Designing a nanobody against an actinomycete DUF402 protein

This site on a DUF402 domain-containing protein from Actinomycetes posed a mixed chemical problem: aspartates and glutamates crowded together beside aromatic and aliphatic side chains, with arginines and lysines nearby. Burying those groups means finding partners for charges that lose their water. All structures and binding effects here were model predictions, and experiments might disagree.

Target: MESGAAIRVEMTKWGDRPHWEYDGVYLGSDEHGEWLGFPVGTHYRRPGLDFVATFDGVTLVPAGGAAHLAAFNDERAKAAVYVDMTTPAAWEGHVLRSVDLDLDVVKLQDGTVYLDDEDEFAEHRVAYGYPDDVVAMAEASAASVLAAVTQGAAPYDGSAERWLGELALRRR

Starting nanobody: QVQLQESGGGLVQAGGSLRLSCAASGNISRSDDIGWYRQAPGKEREFVAAIMRVMGDIYADSVKGRFTISRDNAKNTVYLQMNSLKPEDTAVYYCASSDGEYWGQGTQVTVSS

Predicted structure:
């Protein structure tokens, strides 16, 4: 996929339940994976809520089929880093699809890091019937990501700054 | 797993103020998206305000500058401060969390002219 190509993210909850949908731009790739841009003005939509972003963000689609999507936002957002535990994302043309598995790792602008939505995960694994291997994958990914974000391990070591810079240049 | 209880509704004259509370029980973390919605008789439910973990606080255009959403994590409570109330603000106000999956039972706000 070429740099600057229009893309769409379509996230669902388990069982093909609607979740977040929004449009962005393909920025490029590096050793961490593929990087997508979502500039100020991006219209984020889900059942019951939509809004227009007042911040720039980039999302890493990890190489090797990792079970998460990592968003890195500029200083105008409340969360500097927001990592969704998901099924491994897959492209269908220019549409990136994944299933949100509830668990999130959040880093706030002040550096506070935490794991979120454990109660939602516990409820949905029963109500939506997550297979045991999907549960294990989500929990393992959450633990690994929480450690990496807390320690500032790559790609949470400032690797996203290049891509936020690329996105800012493209807004012109 | 999450229960939401609204309070603070009532009758107020136009130009007045009310503060609504949404008390949460169960595990409602400080990063859960919490929103206020309202429904007037014969109308569809509409968004009012939300605390968002990524964006921060967001407001419907119709209430910007008059309403303020806030959170007290120690009390596990979200507030909606409503100032400069108008008759068109009359509605049942609901709080909700987690993609609208959990809803309170609502609190009536009536603004008289």
């Amino acid at each position: 996929m070429e740099s600057g190509a229009a893309i769409r993210v379509e996230m669902t909850k388990w069982g093909d339940r609607p979740h977040w949908e929004y449009d962005g731009v393909y920025l490029g790739s590096d050793e961490h994976g593929e990087w997508l841009g979502f500039p100020v003005g991006t219209h984020y939509r889900r059942p019951g809520l939509d809004f227009v972003a007042t911040f720039d963000g980039v999302t890493l689609v990890p190489a090797g089929g990792a079970a998460h999507l990592a968003a890195f936002n500029d200083e105008r957002a409340k969360a500097a880093v927001y990592v969704d535990m998901t099924t491994p994302a897959a492209w269908e043309g220019h549409v990136l699809r994944s299933v949100d598995l509830d668990l999130d790792v959040v880093k706030l602008q002040d550096g506070t890091v935490y794991l979120d939505d454990e109660d939602e995960f516990a409820e949905h694994r029963v109500a939506y019937g997550y297979p045991d291997d999907v549960v294990a994958m989500a929990e393992a990914s959450a633990a690994s990501v929480l450690a990496a974000v807390t320690q500032g391990a790559a790609p949470y070591d400032g690797s996203a700054e290049r891509w936020l810079g690329e996105l800012a240049l493209r807004r012109r | 797993q999450v229960q939401l209880q609204e309070s603070g509704g009532g009758l107020v004259q136009a130009g007045g103020s009310l503060r609504l509370s949404c008390a949460a029980s169960g595990n409602i973390s400080r990063s859960d998206d919490i929103g206020w919605y309202r429904q007037a008789p014969g109308k569809e439910r509409e968004f009012v305000a939300a605390i968002m973990r990524v964006m921060g606080d967001i407001y419907a255009d119709s209430v910007k500058g008059r309403f303020t959403i806030s959170r007290d994590n120690a009390k596990n409570t979200v507030y909606l401060q409503m100032n400069s109330l108008k008759p068109e603000d009359t509605a049942v106000y609901y709080c909700a969390s987690s993609d609208g999956e959990y809803w309170g039972q609502g609190t009536q706000v009536t603004v008289s002219s």

Numbering is sequential along each chain, without an antibody scheme. Every edit was made in the binder, on the best design so far.

V54A shortened a CDR2 valine that lay against target Y82 and made backbone hydrogen bonds with target K78 and A79. This variant was predicted to perform worse than the starting design. It had no reliable pose, perhaps because alanine filled too little space beside Y82.

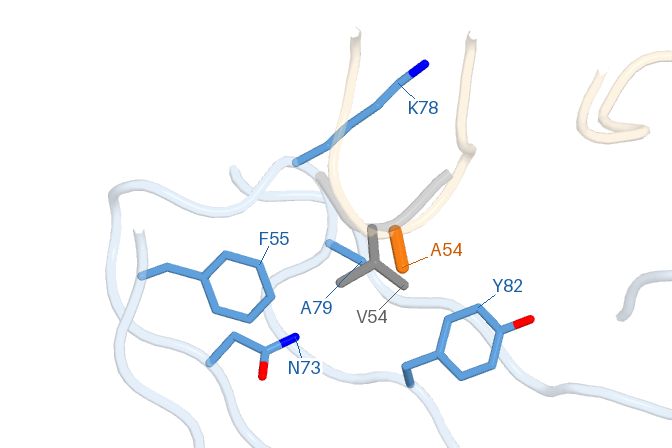
V54A near target K78, A79 and Y82, with the old side chain gray, the new one orange and target residues blue. These views use one predicted model apiece and draw its polar contacts as dashes; a bond that most other predictions lack is treated as absent in the text.

R30G+R53P replaced a CDR1 arginine without a steady contact and a CDR2 arginine that packed against and hydrogen-bonded to target Y82 while forming salt bridges with target D104, D116 and D117. The variant was predicted to keep about the same affinity. P53 still met Y82, and G30 grazed D116. The contacts did not explain why losing the salt bridges cost so little.

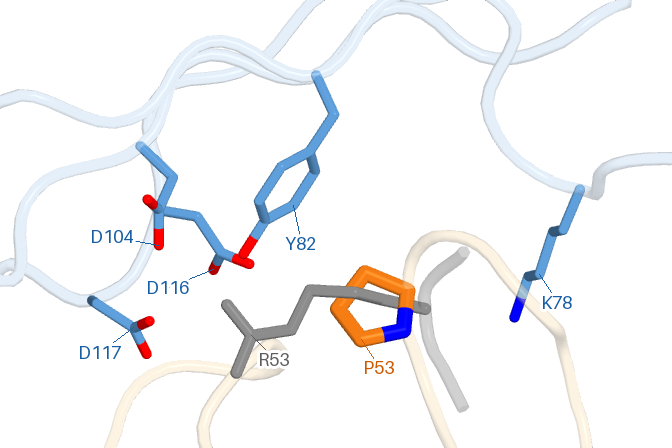
R53P near target Y82, D104, D116 and D117.

In CDR3, D99A+Y102P removed an aspartate close to target E120 and a tyrosine hydrogen-bonded to target E123. Honestly, the mutant looked like a step backward in the prediction. No dependable pose emerged. The lost hydrogen bond or proline's backbone constraint may have outweighed any relief of repulsion.

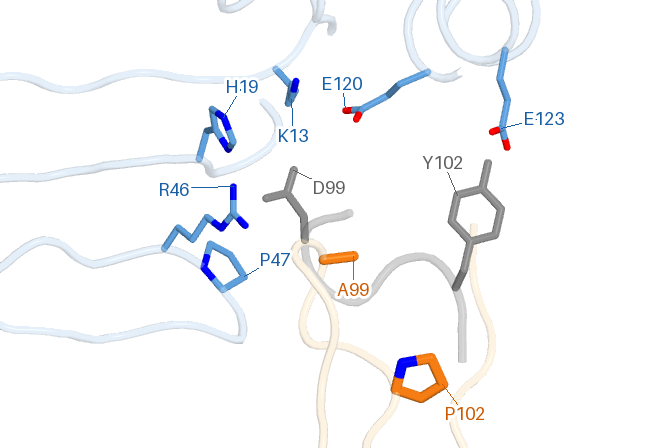
D99A+Y102P near target R46, E120 and E123.

N27D+D32Y+D33V+I58V changed a hydrogen bond partner of target D119, an acid near target D117, a salt bridge partner of target R46 and a side chain resting on target F51, respectively. Modelled against the target, it performed far worse, without a trustworthy pose. Adding an acid by D119 and removing one by R46 were plausible but unseparated causes.

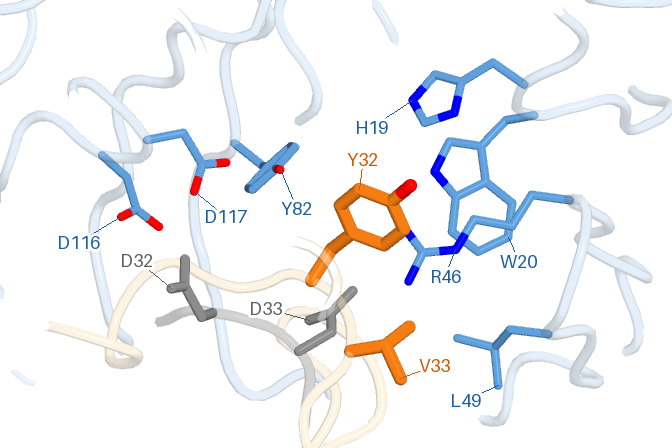
D32Y+D33V laid onto the earlier design's pose, near target R46 and D117.

N27S+S29T+V54Y+D99N revisited the residues facing target D119, Y82 and E120, plus a serine that brushed target D116. Affinity was expected to hold roughly steady. The pose shifted: T29 took over hydrogen bonding to D119, and Y54 kept its backbone bonds while reaching target V106, L108 and Y114. Binder S31 and F47 lost contacts, so gains and losses may have cancelled.

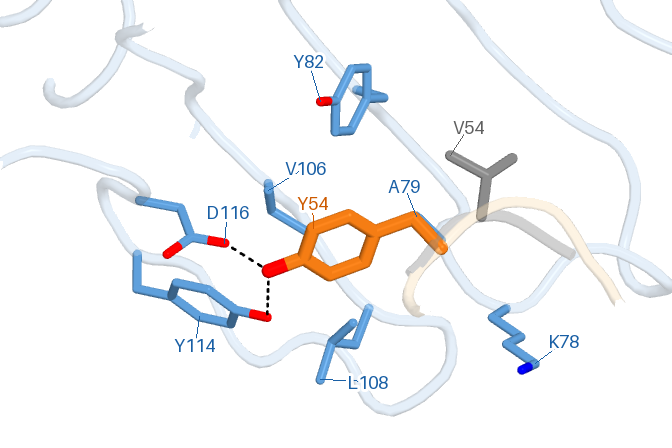
V54Y among target Y82, V106, L108 and Y114.

I51T+R53W altered a CDR2 isoleucine at the fringe of target K78 and the arginine in the target's aspartate cluster. The prediction made this look like a setback, with no clear pose. Tryptophan may have been too bulky there, though I51T could have contributed.

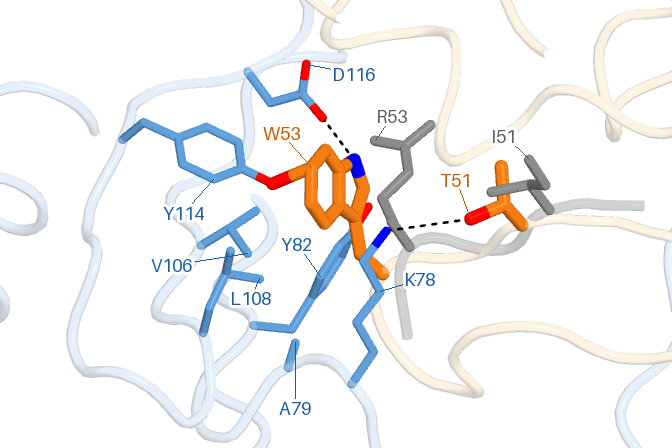
I51T+R53W near target K78, Y82 and D116.

N27H replaced the CDR1 asparagine hydrogen-bonded to target D119. Its computed performance was on par with the starting design. Histidine only skimmed D119, and binder D33 lost its salt bridge to target R46, suggesting that neither interaction was essential.

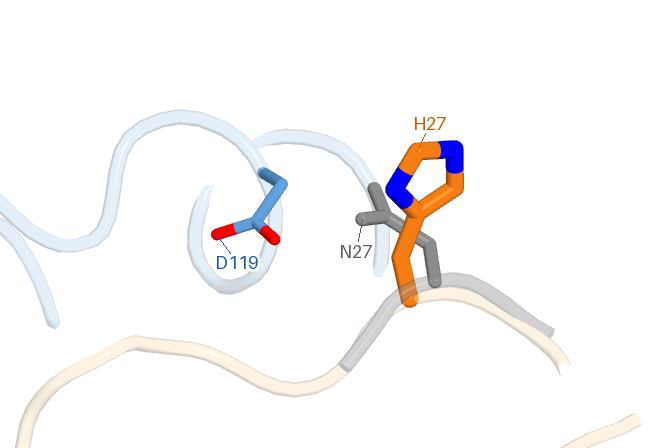
N27H beside target D119, with the old binder laid onto the new pose.

G56R+S98N changed a CDR2 glycine just within reach of target K78 and a CDR3 serine with no consistent partner. The variant was predicted to lose affinity, and its placement was uncertain. Arginine beside lysine may have been repulsive, but neither edit was tested alone.

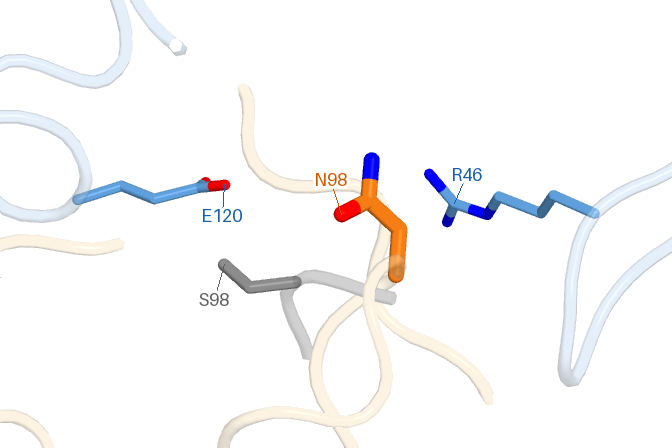
S98N laid onto the earlier design's pose, near target R46 and E120.

S31H+G56Y replaced a CDR1 serine hydrogen-bonded to target D116 and that same glycine by target K78. In the model this looked like an improvement, and it became the best design so far. H31 settled against target Y114 and D116, and Y56 against K78. Binder M52 gained a backbone hydrogen bond to K78, and binder E101 bonded to target Y128. The rings probably added useful contact surface.

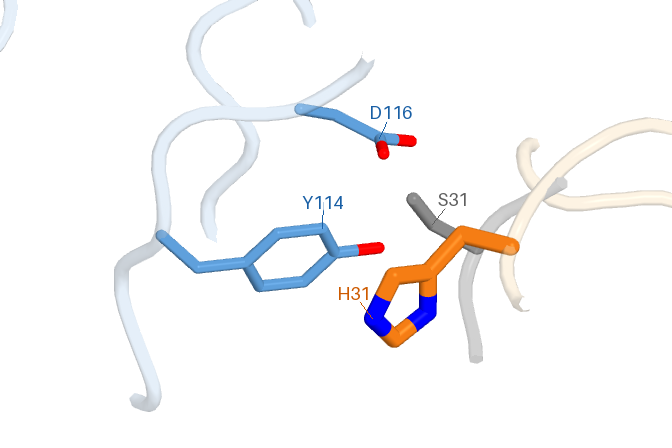
S31H beside target Y114 and D116.

R53K swapped the arginine pairing with target D104, D116 and D117 for another cation. It was predicted to perform on par with the best design so far. Lysine retained those salt bridges and hydrogen-bonded to target Y82, as suited a similarly slender, positive side chain.

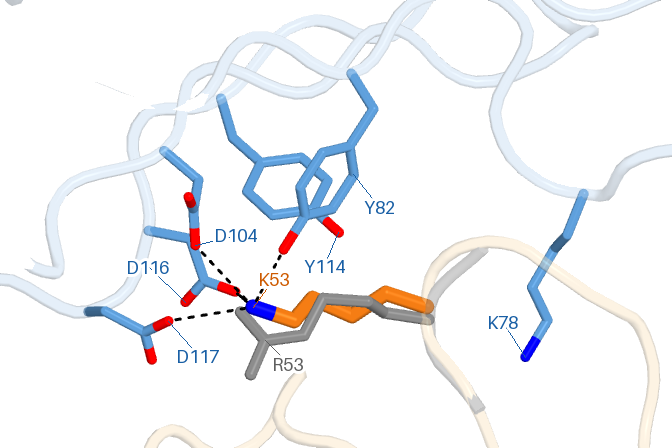
R53K among target Y82, D104, D116 and D117.

M55R+S97G+S98A+Y102W changed a CDR2 methionine nestled against target F51 and F55, serines grazing target R46, and a tyrosine then only brushing target E123 and H124. Predicted affinity fell sharply, and no convincing pose remained. Pushing a charge against the phenylalanines was one possible cause among these edits.

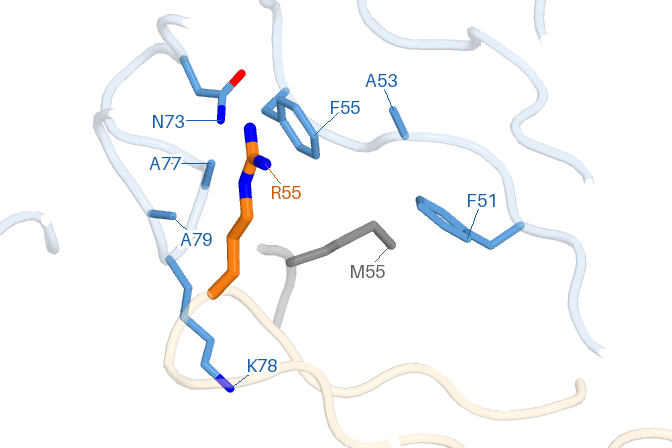
M55R laid onto the earlier design's pose, near target F51 and F55.

M55V+E101N altered that methionine and a CDR3 glutamate that hydrogen-bonded to target H124 and Y128 while sitting near target E120. The computed result was a step backward. V55 still met target F51 and F55, but N101 hardly reached Y128, and binder Y37 lost packing with target G48. The missing hydrogen bonds seemed the likelier cause.

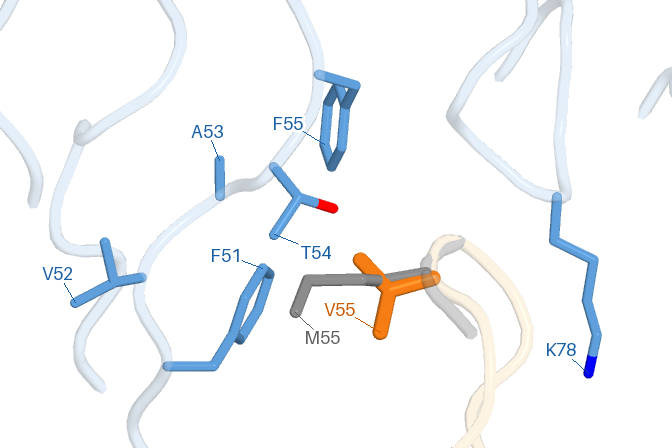
M55V beside target F51 and F55.

V54A was tried again, with the valine now touching target F55 as well as Y82. It was predicted to perform worse than the best design so far. Alanine kept the backbone bonds and Y82 contact but lost F55, and binder Y56 came away from target K78. Side chain bulk apparently mattered beyond the backbone pairing.

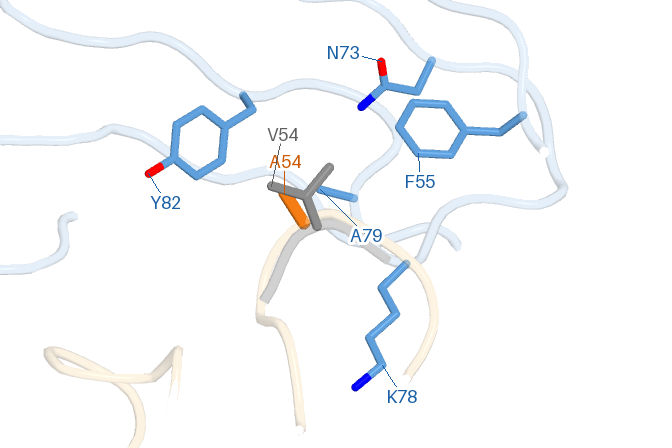
V54A near target F55, K78, A79 and Y82.

R53Y, on its own, replaced the arginine lying between target Y82 and the aspartates. The variant was expected to lose a great deal of affinity and had no credible pose. Since proline had been tolerated alongside R30G, an ill-fitting ring explained this better than lost charge alone.

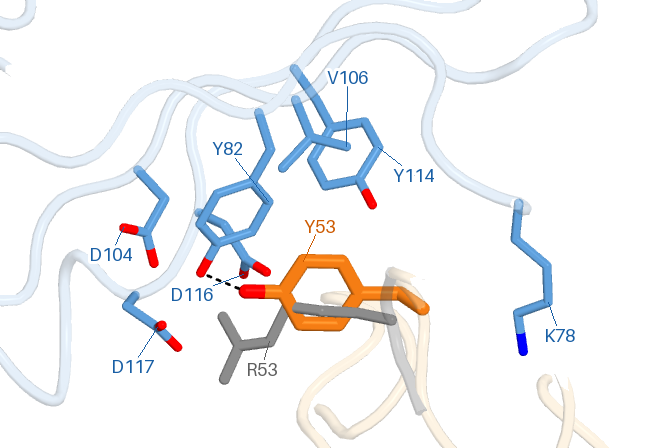
R53Y near target Y82, D104, D116 and D117.

Y56D put an acid in place of the tyrosine leaning on target K78. Honestly, the prediction looked like a wash, and Y56 stayed. D56 scarcely touched K78, while binder D57 formed a salt bridge to it and binder H31 lost its packing on target D116. The ring at 56 seemed dispensable.

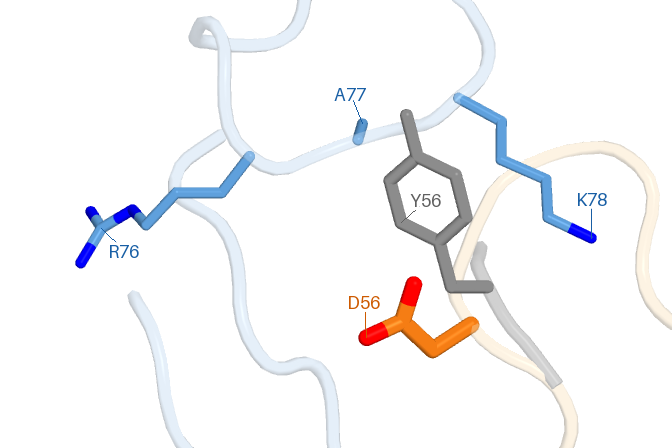
Y56D near target R76 and K78.

G100W replaced a CDR3 glycine in glancing contact with target R46 and P47. Against the target, it was predicted to perform far better, and it became the best design so far. Tryptophan lay across target R46, G48 and L49 and hydrogen-bonded to the G48 backbone. Binder D99 gained a backbone bond to R46, though binder E101 lost its bond to target Y128. The indole probably covered surface that glycine had left open, while its NH supplied a donor.

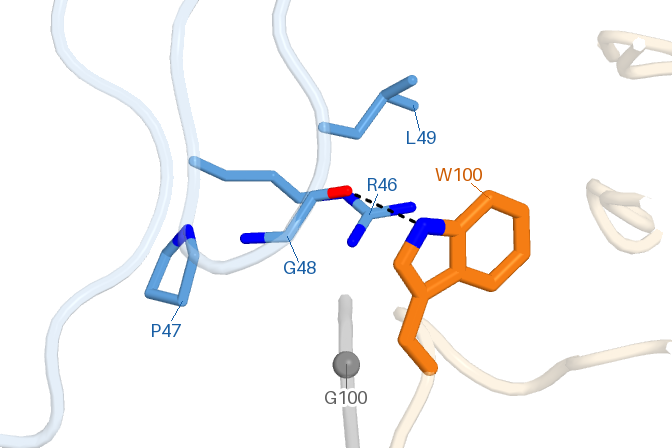
G100W beside target R46, P47, G48 and L49.

M55T+Y56G+S98R+D99N changed the methionine on target F51 and F55, the tyrosine then on target R76 and K78, a serine without a steady partner, and an aspartate salt-bridged to target R46 but close to target E120. The variant was predicted to gain affinity and was kept. T55 still met the phenylalanines, while G56 gave up most of its contact. R98 packed against E120 and formed a salt bridge with target E123. N99 kept the backbone bond to R46 and hydrogen-bonded to E120. Better charge matching beside those glutamates was a likely reason, though no edit was isolated.

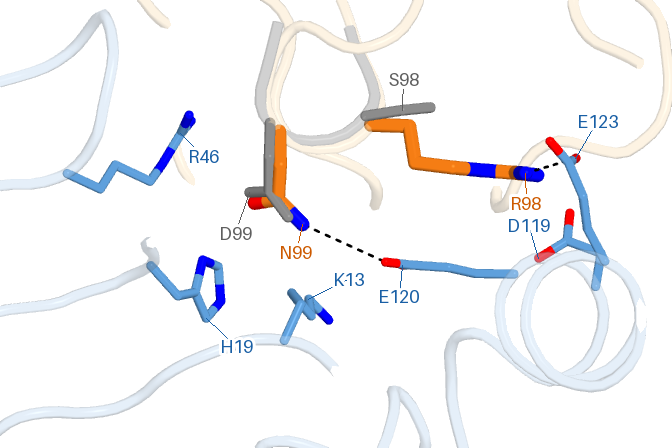
S98R+D99N near target R46, E120 and E123.

That variant was the overall best, predicted to bind far better than the start through a confidently modelled interface. It carried S31H+M55T+S98R+D99N+G100W, with position 56 back to glycine.

Final nanobody: QVQLQESGGGLVQAGGSLRLSCAASGNISRHDDIGWYRQAPGKEREFVAAIMRVTGDIYADSVKGRFTISRDNAKNTVYLQMNSLKPEDTAVYYCASRNWEYWGQGTQVTVSS

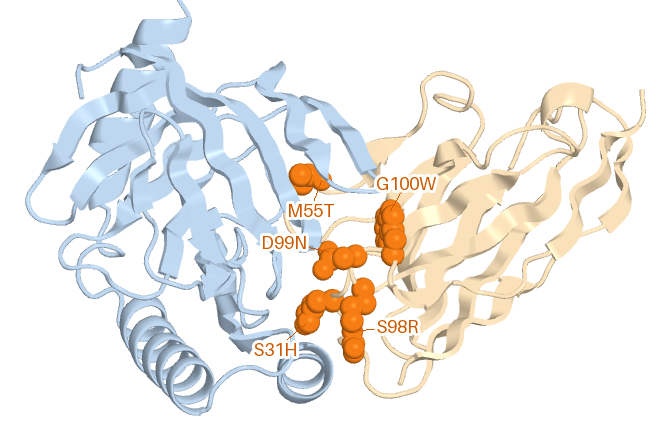
The whole final complex, with the target pale blue, the binder pale orange and side chains differing from the start as orange spheres.

For this target, the predictions favored an interface carried by CDR2 and CDR3. The clearest gain was tryptophan at binder position 100, over target R46 and G48. Position 54 wanted at least valine's bulk beside target Y82, with its backbone paired to target K78 and A79. Position 53 accepted arginine or lysine among the target's aspartates, although the charge did not appear indispensable. Evidence from combined edits supported histidine at 31 against target Y114, an uncharged side chain at 55 against target F51 and F55, arginine at 98 and asparagine at 99 facing target E120 and E123, and glutamate at 101 for target H124 and Y128.

The predictions argued against large aromatics at 53 and alanine at 54 and, less certainly, against arginine at 55 or 56 and proline at 102.